The starting design is an antibody Fv, a pair of heavy-chain and light-chain variable domains, and the prediction finds no settled position for it on its target, a DUF2218 domain-containing protein from Pseudomonadaceae. All structures here are computed, and each outcome comes from comparing predicted interfaces, with nothing measured.

Target sequence, possibly one domain of the protein: MTIDLARAVHIVEKAFLPLHGEVREDPSDASFSFAVTDGSQVLASVAHVARSQYSHAGHLAALIERTRLELAHDGHLLEPWSMPG

Starting design: VH: QVQLQQSGPRLVRPSQTLSLTCAISGDSISKIFISWSWIRQSPSRGLEWLGRTFYARRWYNDYAVSVKSRITVNPDTSRNQFTLQLNSVTPEDTALYYCARQSVGRREDEDGAFQYWGQGTLVTVSS VL: QSALTQPASVSGSPGQSITISCTGTSSDIGKVTEVNWYQQHPDKAPKVLLYEVSKRASGVSSRFSGSKSGNTASLTISGLQAEDQADYHCSSFTDDDTWVFGGGTKLTVL

In silico complex, binder last:
Amino acid sequence: MTIDLARAVHIVEKAFLPLHGEVREDPSDASFSFAVTDGSQVLASVAHVARSQYSHAGHLAALIERTRLELAHDGHLLEPWSMPG
Amino acid sequence: QVQLQQSGPRLVRPSQTLSLTCAISGDSISKIFISWSWIRQSPSRGLEWLGRTFYARRWYNDYAVSVKSRITVNPDTSRNQFTLQLNSVTPEDTALYYCARQSVGRREDEDGAFQYWGQGTLVTVSS
Amino acid sequence: QSALTQPASVSGSPGQSITISCTGTSSDIGKVTEVNWYQQHPDKAPKVLLYEVSKRASGVSSRFSGSKSGNTASLTISGLQAEDQADYHCSSFTDDDTWVFGGGTKLTVL
């Protein structure tokens, strides 16, 4: 099942609670970037996520899980999460 | 240093199954953010991506629409290799077959590019 | 019949610049960040030159540059050298989760 840009953005926005997943889409090439923030502080960022990196659930899940692991390793507590669908 | 070494027969009869193997050294087939593909090249069609396998918590496959009904790409973790199986071949499947490694989702690699290729295996489908 | 259209051949003299085009649709070039370029010498596997439109692969000379405008991606080779004589292939990752390639361009250095 292919994940489109809008769906990927939605998944990423909800993947880092209680922290905020702040996503910026690039409409010119169907890519996005995101940051995980706590207030104004950027705790992690991932630039230029291309379609091949998010269109497959396994790839998107791995990217999110790696980012979650890095945050947890840095001492940030996250709510449980699993890849939708 | 990552290397891909191909093996398999070079002549296949029509209606039979084409089977090729790609052995990997210098990397693990189970490495996350890495995708293992088969690509073929012919004068009439140029380069043509056929399909891939990759590991991300479990094994996944993606196949090109044109061959989806006939193709299987399987990992073999114990031998650190992956295979192509293309069923019911016709002379239009005659091509130079490559295996290739692609990075996906890592910012330090050349993401999306097929950076490492096997040596190629010319397979002829003929009576 | 490739999904991406490239000129069949281009030529140039040593020291000059040449540009190879790769034209598709919005779904395979226009709205796609993953446009790659490969160089292929005779009897060799392709070698990646550029990825994500304009990023150079490791060890690739700054003489190779890439750009995209509308539904056309371009590879430019400046300071043309004899070893640049090869086939060049563009590729992209489409809406259907497949990689597609151009038909290839033979570059002749005269």

Residues are numbered sequentially along each chain, without an antibody numbering scheme. Each trial alters the reference, meaning the best design so far, and is compared with it.

## Trial 1: Light-chain K31T and V32L

In CDR-L1, K31T removes a positive charge and V32L lengthens a hydrophobic side chain. Neither original residue has reliable contacts. Computed binding stays about level, and the start remains the reference. The variant is not placed reliably either, so there is little to learn about these positions.

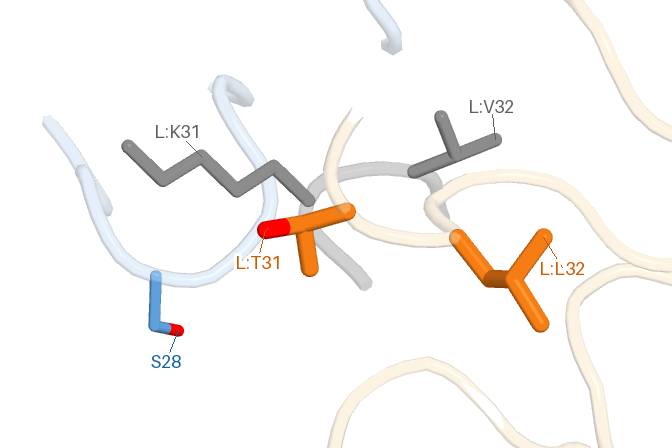
Light-chain K31T and V32L near target Ser28, with the old binder laid onto the new pose, old side chains in gray, new ones in orange and the target in blue. Dashes in these pictures mark polar contacts in a single prediction; some don't hold up in repeat predictions, and the text doesn't count them.

## Trial 2: Heavy-chain R107Y and light-chain F93I

A CDR-H3 arginine becomes tyrosine and a CDR-L3 phenylalanine becomes isoleucine, again with no known partners. Predicted affinity is lower, and both swaps are dropped. Without a dependable pose, the loss cannot be traced to the charge or the ring.

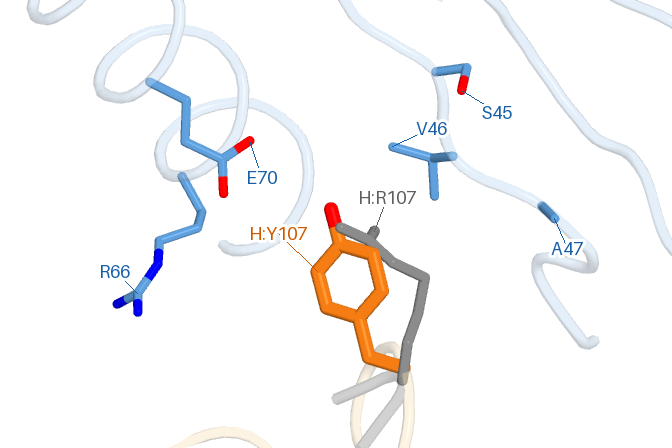
Heavy-chain R107Y with target Ser45, Val46, Ala47, Arg66 and Glu70.

## Trial 3: Heavy-chain F54S and light-chain F93Q

Two phenylalanines, in CDR-H2 and CDR-L3 of the unplaced reference, become polar residues. The pair comes out behind in the prediction and is set aside. Losing aromatic surface may be the cost, but the pose is too uncertain to show it.

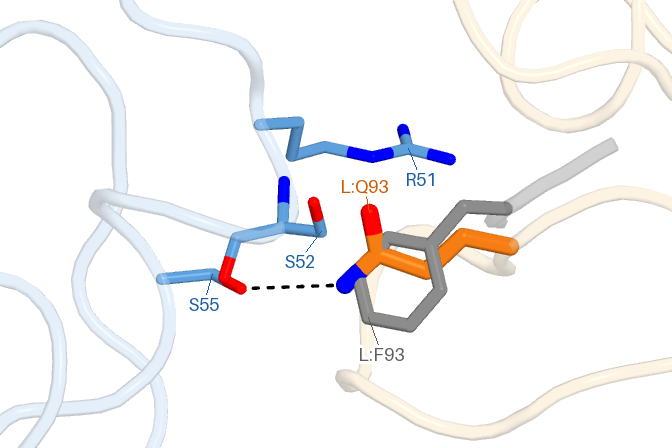
Light-chain F93Q with target Arg51, Ser52 and Ser55.

## Trial 4: Heavy-chain S35D and D111F

S35D adds an acid to CDR-H1, while D111F replaces one in CDR-H3 with an aromatic ring. Neither old residue has an assignable partner. Computed binding goes up sharply, and this design becomes the reference.

The Fv now has a defined pose, in which heavy-chain Asp35 hydrogen-bonds to target His59 and heavy-chain Phe111 rests against target Gln53. A carboxylate suits a histidine's ring NH, and a phenyl ring can cover a glutamine side chain. Either could help settle the complex, but their shares cannot be separated.

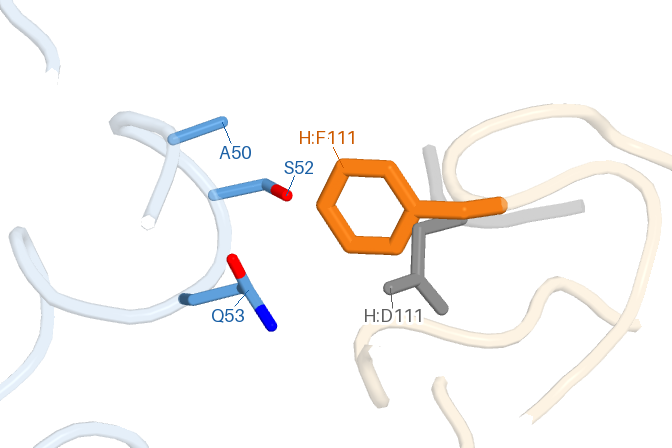
Heavy-chain D111F with target Ala50, Ser52 and Gln53.

## Trial 5: Heavy-chain F54N

Phe54 in CDR-H2 lies against target His56 and His59. With asparagine there, the design is predicted to bind more weakly, so phenylalanine stays.

Asn54 reaches only His59. Elsewhere, heavy-chain Arg106 loses its contacts with target Ala47 and Gln53, and light-chain Asp97 its salt bridge to target Arg51. The broad ring probably spans the two histidines as a small amide cannot.

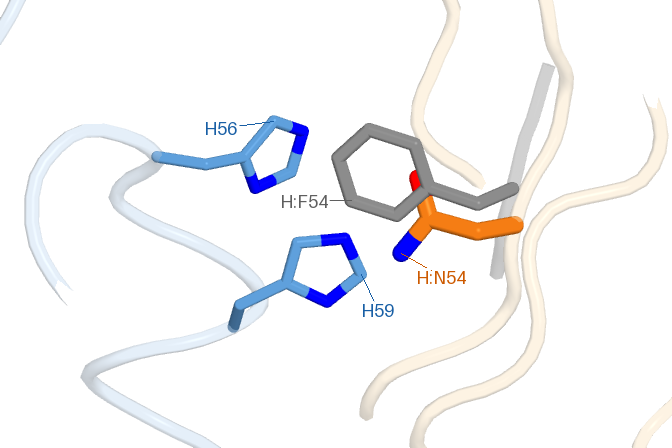
Heavy-chain F54N beside target His56 and His59.

## Trial 6: Heavy-chain G105Y

Gly105 in CDR-H3, which only grazes target Gln53, becomes tyrosine. The modelled interface deteriorates badly, and the swap is dropped.

Tyr105 lies against target Arg66 and hydrogen-bonds to it, but neighbouring heavy-chain Arg106 comes away from target His48 and Gln53. The bulky ring likely rearranges the loop, at a cost that its own contacts do not repay.

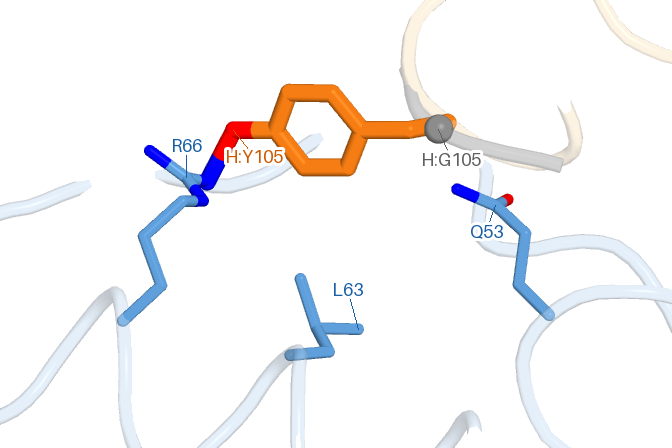
Heavy-chain G105Y with target Gln53, Leu63 and Arg66.

## Trial 7: Light-chain K31R

Lys31 in CDR-L1 leans on target Ser28, and arginine preserves its charge. Predicted affinity hardly moves, leaving the reference as it is. Arg31 meets the same serine, suggesting that either long, basic side chain serves.

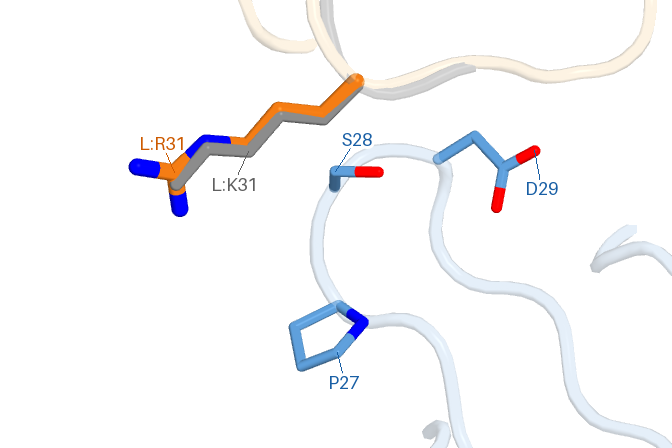
Light-chain K31R beside target Pro27, Ser28 and Asp29.

## Trial 8: Light-chain D95W

Asp95 in CDR-L3 hydrogen-bonds through its backbone to target Arg51. Swapping it for tryptophan leaves computed binding essentially unchanged, and the swap is not kept. Trp95 covers target Ala30 and Arg51, while heavy-chain Arg106 gains contact with target Val46. The added packing may simply offset the missing hydrogen bond.

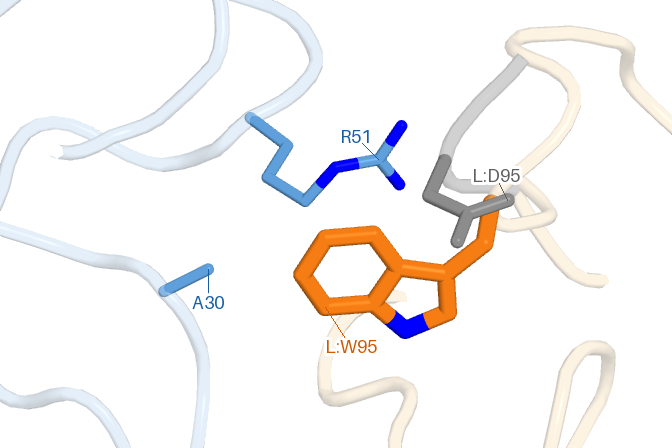
Light-chain D95W with target Ala30 and Arg51.

## Trial 9: Light-chain E34A

Glu34 in CDR-L1 touches target Ala50 and Ser52, hydrogen-bonding to both the serine's backbone and its side chain. Cut back to alanine, it leaves the design far behind in the prediction, and glutamate is retained. The variant has no reliable pose, which suggests that these bonds, impossible for a methyl group, help locate the whole Fv.

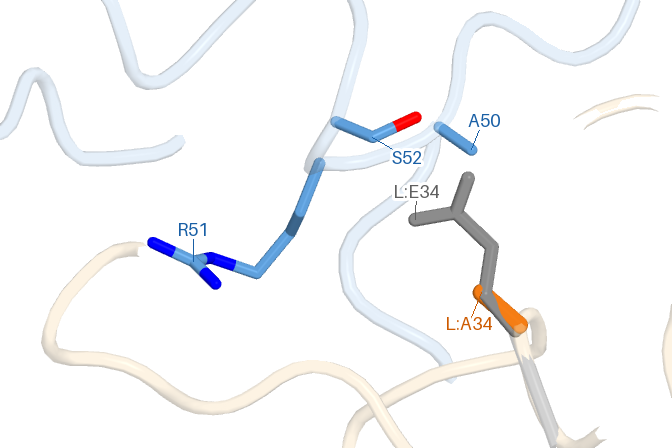
Light-chain E34A, laid onto the earlier design's pose, with target Ala50, Arg51 and Ser52.

## Trial 10: Light-chain D95Q

Asp95, with its backbone bond to target Arg51, now becomes the longer, neutral glutamine. The modelled interface improves, and Gln95 joins the reference.

The contacts do not explain the gain: Gln95 only brushes Arg51, and light-chain Thr33 loses its contact with target His48.

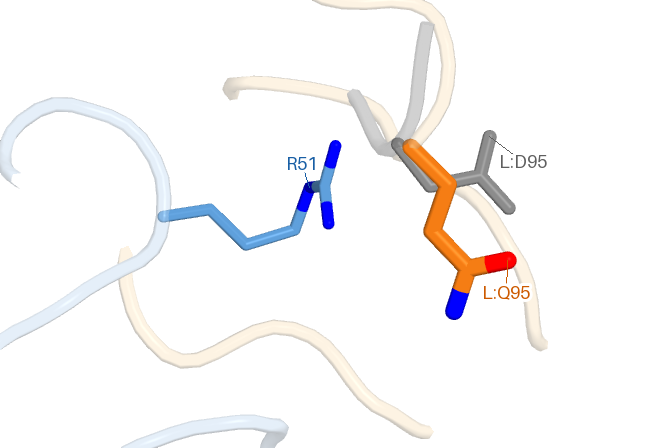
Light-chain D95Q beside target Arg51.

## Trial 11: Light-chain K31I and Q95N

Lys31, against target Ser28, becomes hydrophobic isoleucine, and Gln95, just within reach of target Arg51, is shortened to asparagine. Computed binding goes down, so neither is carried forward.

Ile31 still meets Ser28, and the backbones of light-chain Thr94 and Asn95 bond to Arg51, but heavy-chain Val104 leaves target Ser52. Either swap could be responsible, and the added hydrogen bonds evidently do not compensate.

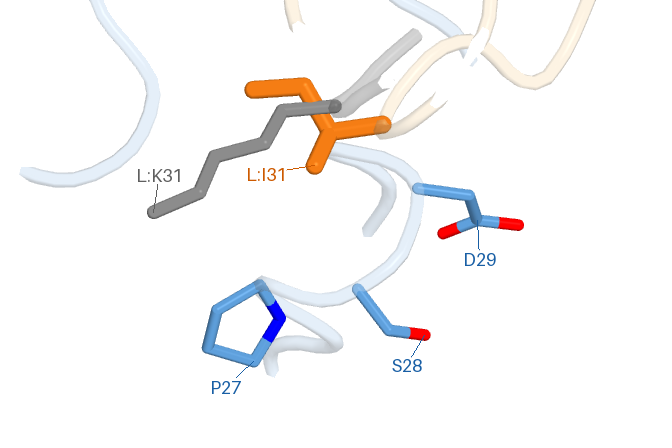
Light-chain K31I with target Pro27, Ser28 and Asp29.

## Trial 12: Heavy-chain F33L

Phe33 in CDR-H1 sits on a target helix, against Ala62, Leu63 and Arg66. Predicted affinity is lower with leucine, and the reference stands.

Leu33 keeps those partners and adds target His59. Other contacts shift both ways, with light-chain Thr33, for example, gaining target His48 but losing its hydrogen bonds to target Asp29. A flat ring may seat the Fv on this helix better than a branched side chain does.

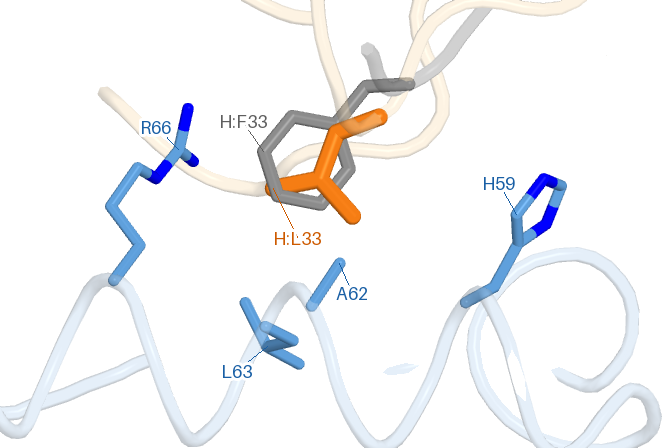
Heavy-chain F33L with target His59, Ala62, Leu63 and Arg66.

## Trial 13: Heavy-chain A56K and light-chain T33V

Ala56 in CDR-H2, which rests on target Gly58, becomes lysine. Thr33 in CDR-L1, which touches target Asp29 and Ala50 and bonds to the Asp29 backbone, becomes valine. The variant is predicted to bind far more weakly and is discarded.

Its placement is no longer dependable. Lysine may crowd the close approach to Gly58, and valine lacks threonine's hydrogen-bonding hydroxyl, but this trial isolates neither effect.

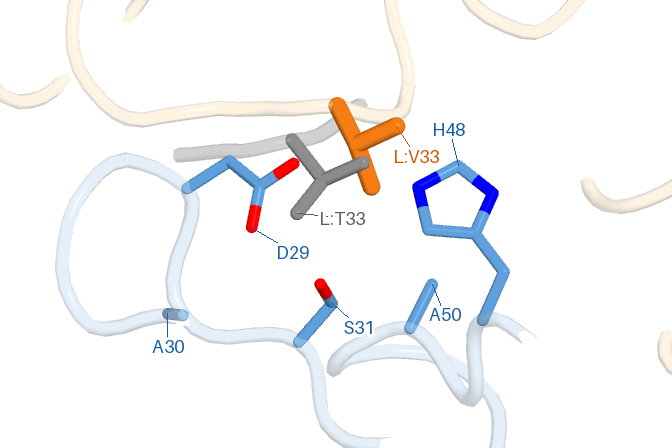
Light-chain T33V with target Asp29, Ala30, Ser31, His48 and Ala50.

## Trial 14: Heavy-chain V104P

Val104 in CDR-H3 contacts target Ser52 and His59, and its backbone hydrogen-bonds to target Gln53. With proline, computed binding goes down steeply, so valine stays.

Pro104 preserves the packing but loses the hydrogen bond. Proline has no backbone NH and restricts the loop's shape, either of which could account for the loss.

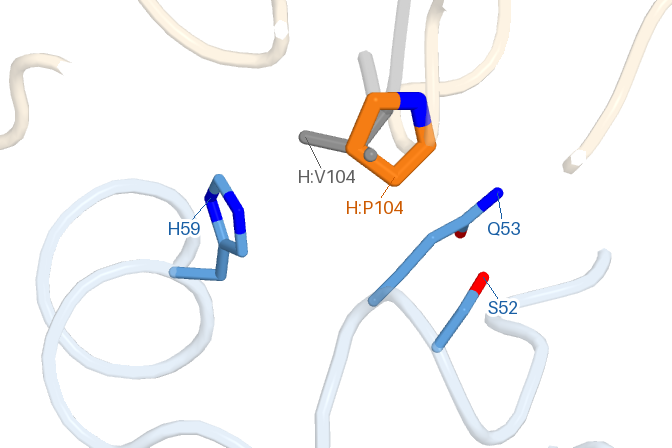
Heavy-chain V104P with target Ser52, Gln53 and His59.

## Trial 15: Heavy-chain F33Y

This swap adds a hydroxyl to the ring lying on target Ala62, Leu63 and Arg66. Predicted affinity is much lower, and phenylalanine is kept.

Tyr33 bonds to the Ala62 backbone but no longer touches Leu63, and light-chain Thr33 loses its backbone-to-backbone bond with target Asp29. Accommodating the hydroxyl probably displaces the ring from its hydrophobic seat.

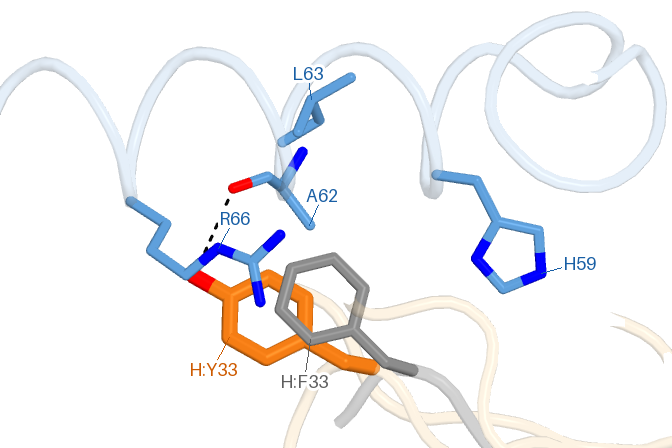
Heavy-chain F33Y beside target His59, Ala62, Leu63 and Arg66.

## Trial 16: Heavy-chain G105D

Gly105, in slight contact with target Gln53, becomes aspartate. The design comes out ahead in the prediction and takes over as the reference.

Asp105 forms a salt bridge with target Arg66. Tyrosine reaches that arginine too, but at the expense of neighbouring contacts. A short acid seems to supply a complementary charge without that disruption.

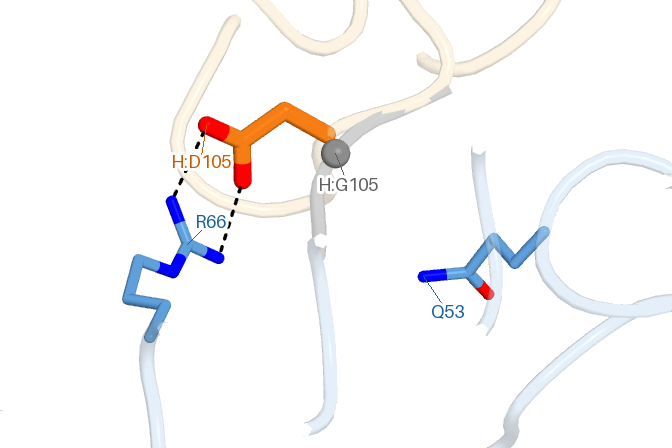
Heavy-chain G105D with target Gln53 and Arg66.

## Trial 17: Light-chain E34V

Valine replaces the glutamate that touches target Ala50 and hydrogen-bonds to target Ser52. The modelled interface deteriorates severely, and Glu34 remains.

Val34 scarcely reaches either residue. Heavy-chain Val104 also loses Ser52, and light-chain Thr33 loses Ala50 and its bond to target Asp29. Together with the alanine result, this points to a need for glutamate's reach and hydrogen-bond acceptors.

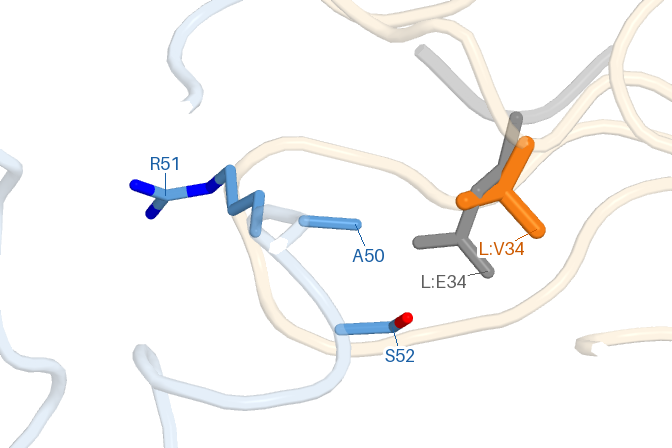
Light-chain E34V with target Ala50, Arg51 and Ser52.

## Trial 18: Light-chain T33N

In the reference, Thr33 bonds to the backbone of target Asp29 and touches target Ala50. Asparagine comes out about even in the prediction, so threonine stays.

Asn33 rests against Asp29 without the hydrogen bond. Light-chain Glu34 gains packing with target Ser52, and light-chain Thr94 a backbone bond to target Arg51, which may make up the difference.

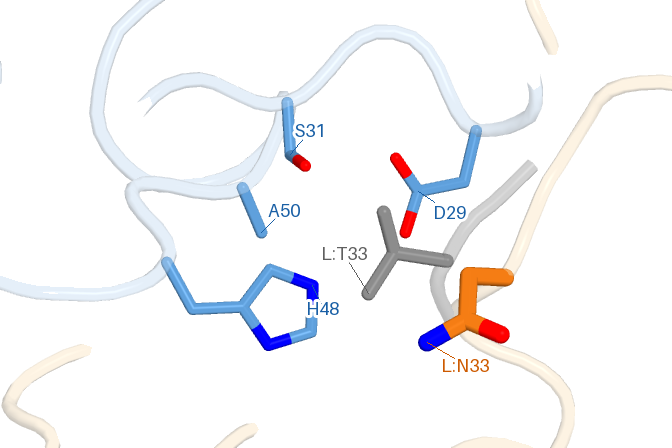
Light-chain T33N with target Asp29, Ser31, His48 and Ala50.

## What the target wants

The best design overall comes from trial 16 and carries heavy-chain S35D, G105D and D111F with light-chain D95Q. It has a confidently modelled interface and is predicted to bind far more tightly than the start.

Final design: VH: QVQLQQSGPRLVRPSQTLSLTCAISGDSISKIFIDWSWIRQSPSRGLEWLGRTFYARRWYNDYAVSVKSRITVNPDTSRNQFTLQLNSVTPEDTALYYCARQSVDRREDEFGAFQYWGQGTLVTVSS VL: QSALTQPASVSGSPGQSITISCTGTSSDIGKVTEVNWYQQHPDKAPKVLLYEVSKRASGVSSRFSGSKSGNTASLTISGLQAEDQADYHCSSFTQDDTWVFGGGTKLTVL

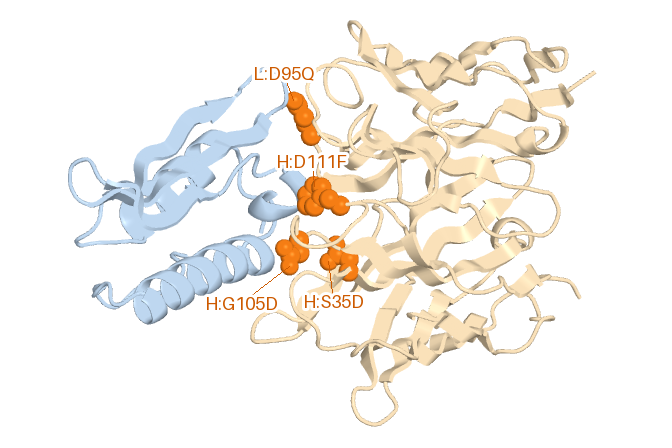
The whole final complex, with the target pale blue, the binder pale orange and side chains that differ from the start as orange spheres.

On the heavy chain, the predictions favor phenylalanine at 33 against target Ala62, Leu63 and Arg66, and at 54 across target His56 and His59. They favor valine at 104, over target Ser52 and His59, and a short acid at 105 facing Arg66. Heavy-chain Asp35, bonded to His59, and Phe111, on target Ala50 and Gln53, are supported as a pair. Heavy-chain Arg57 and Arg107 form salt bridges with target Glu65 and Glu70 respectively, though neither is tested alone and Arg107 also lies near the like charge of Arg66.

On the light chain, the clearest preference is for glutamate at 34, hydrogen-bonded to target Ser52. Light-chain Phe93 and Asp97 meet target Arg51 through packing and a salt bridge. Glutamine is favored at 95 for no evident structural reason, while 31 tolerates arginine and 33 asparagine.

The predictions argue against small nonpolar residues at light-chain 34 and, on the heavy chain, against leucine or tyrosine at 33, asparagine at 54, proline at 104 and tyrosine at 105. Both tyrosines gain a hydrogen bond while losing existing packing, so the predictions favor adding polar contacts where the surrounding fit survives.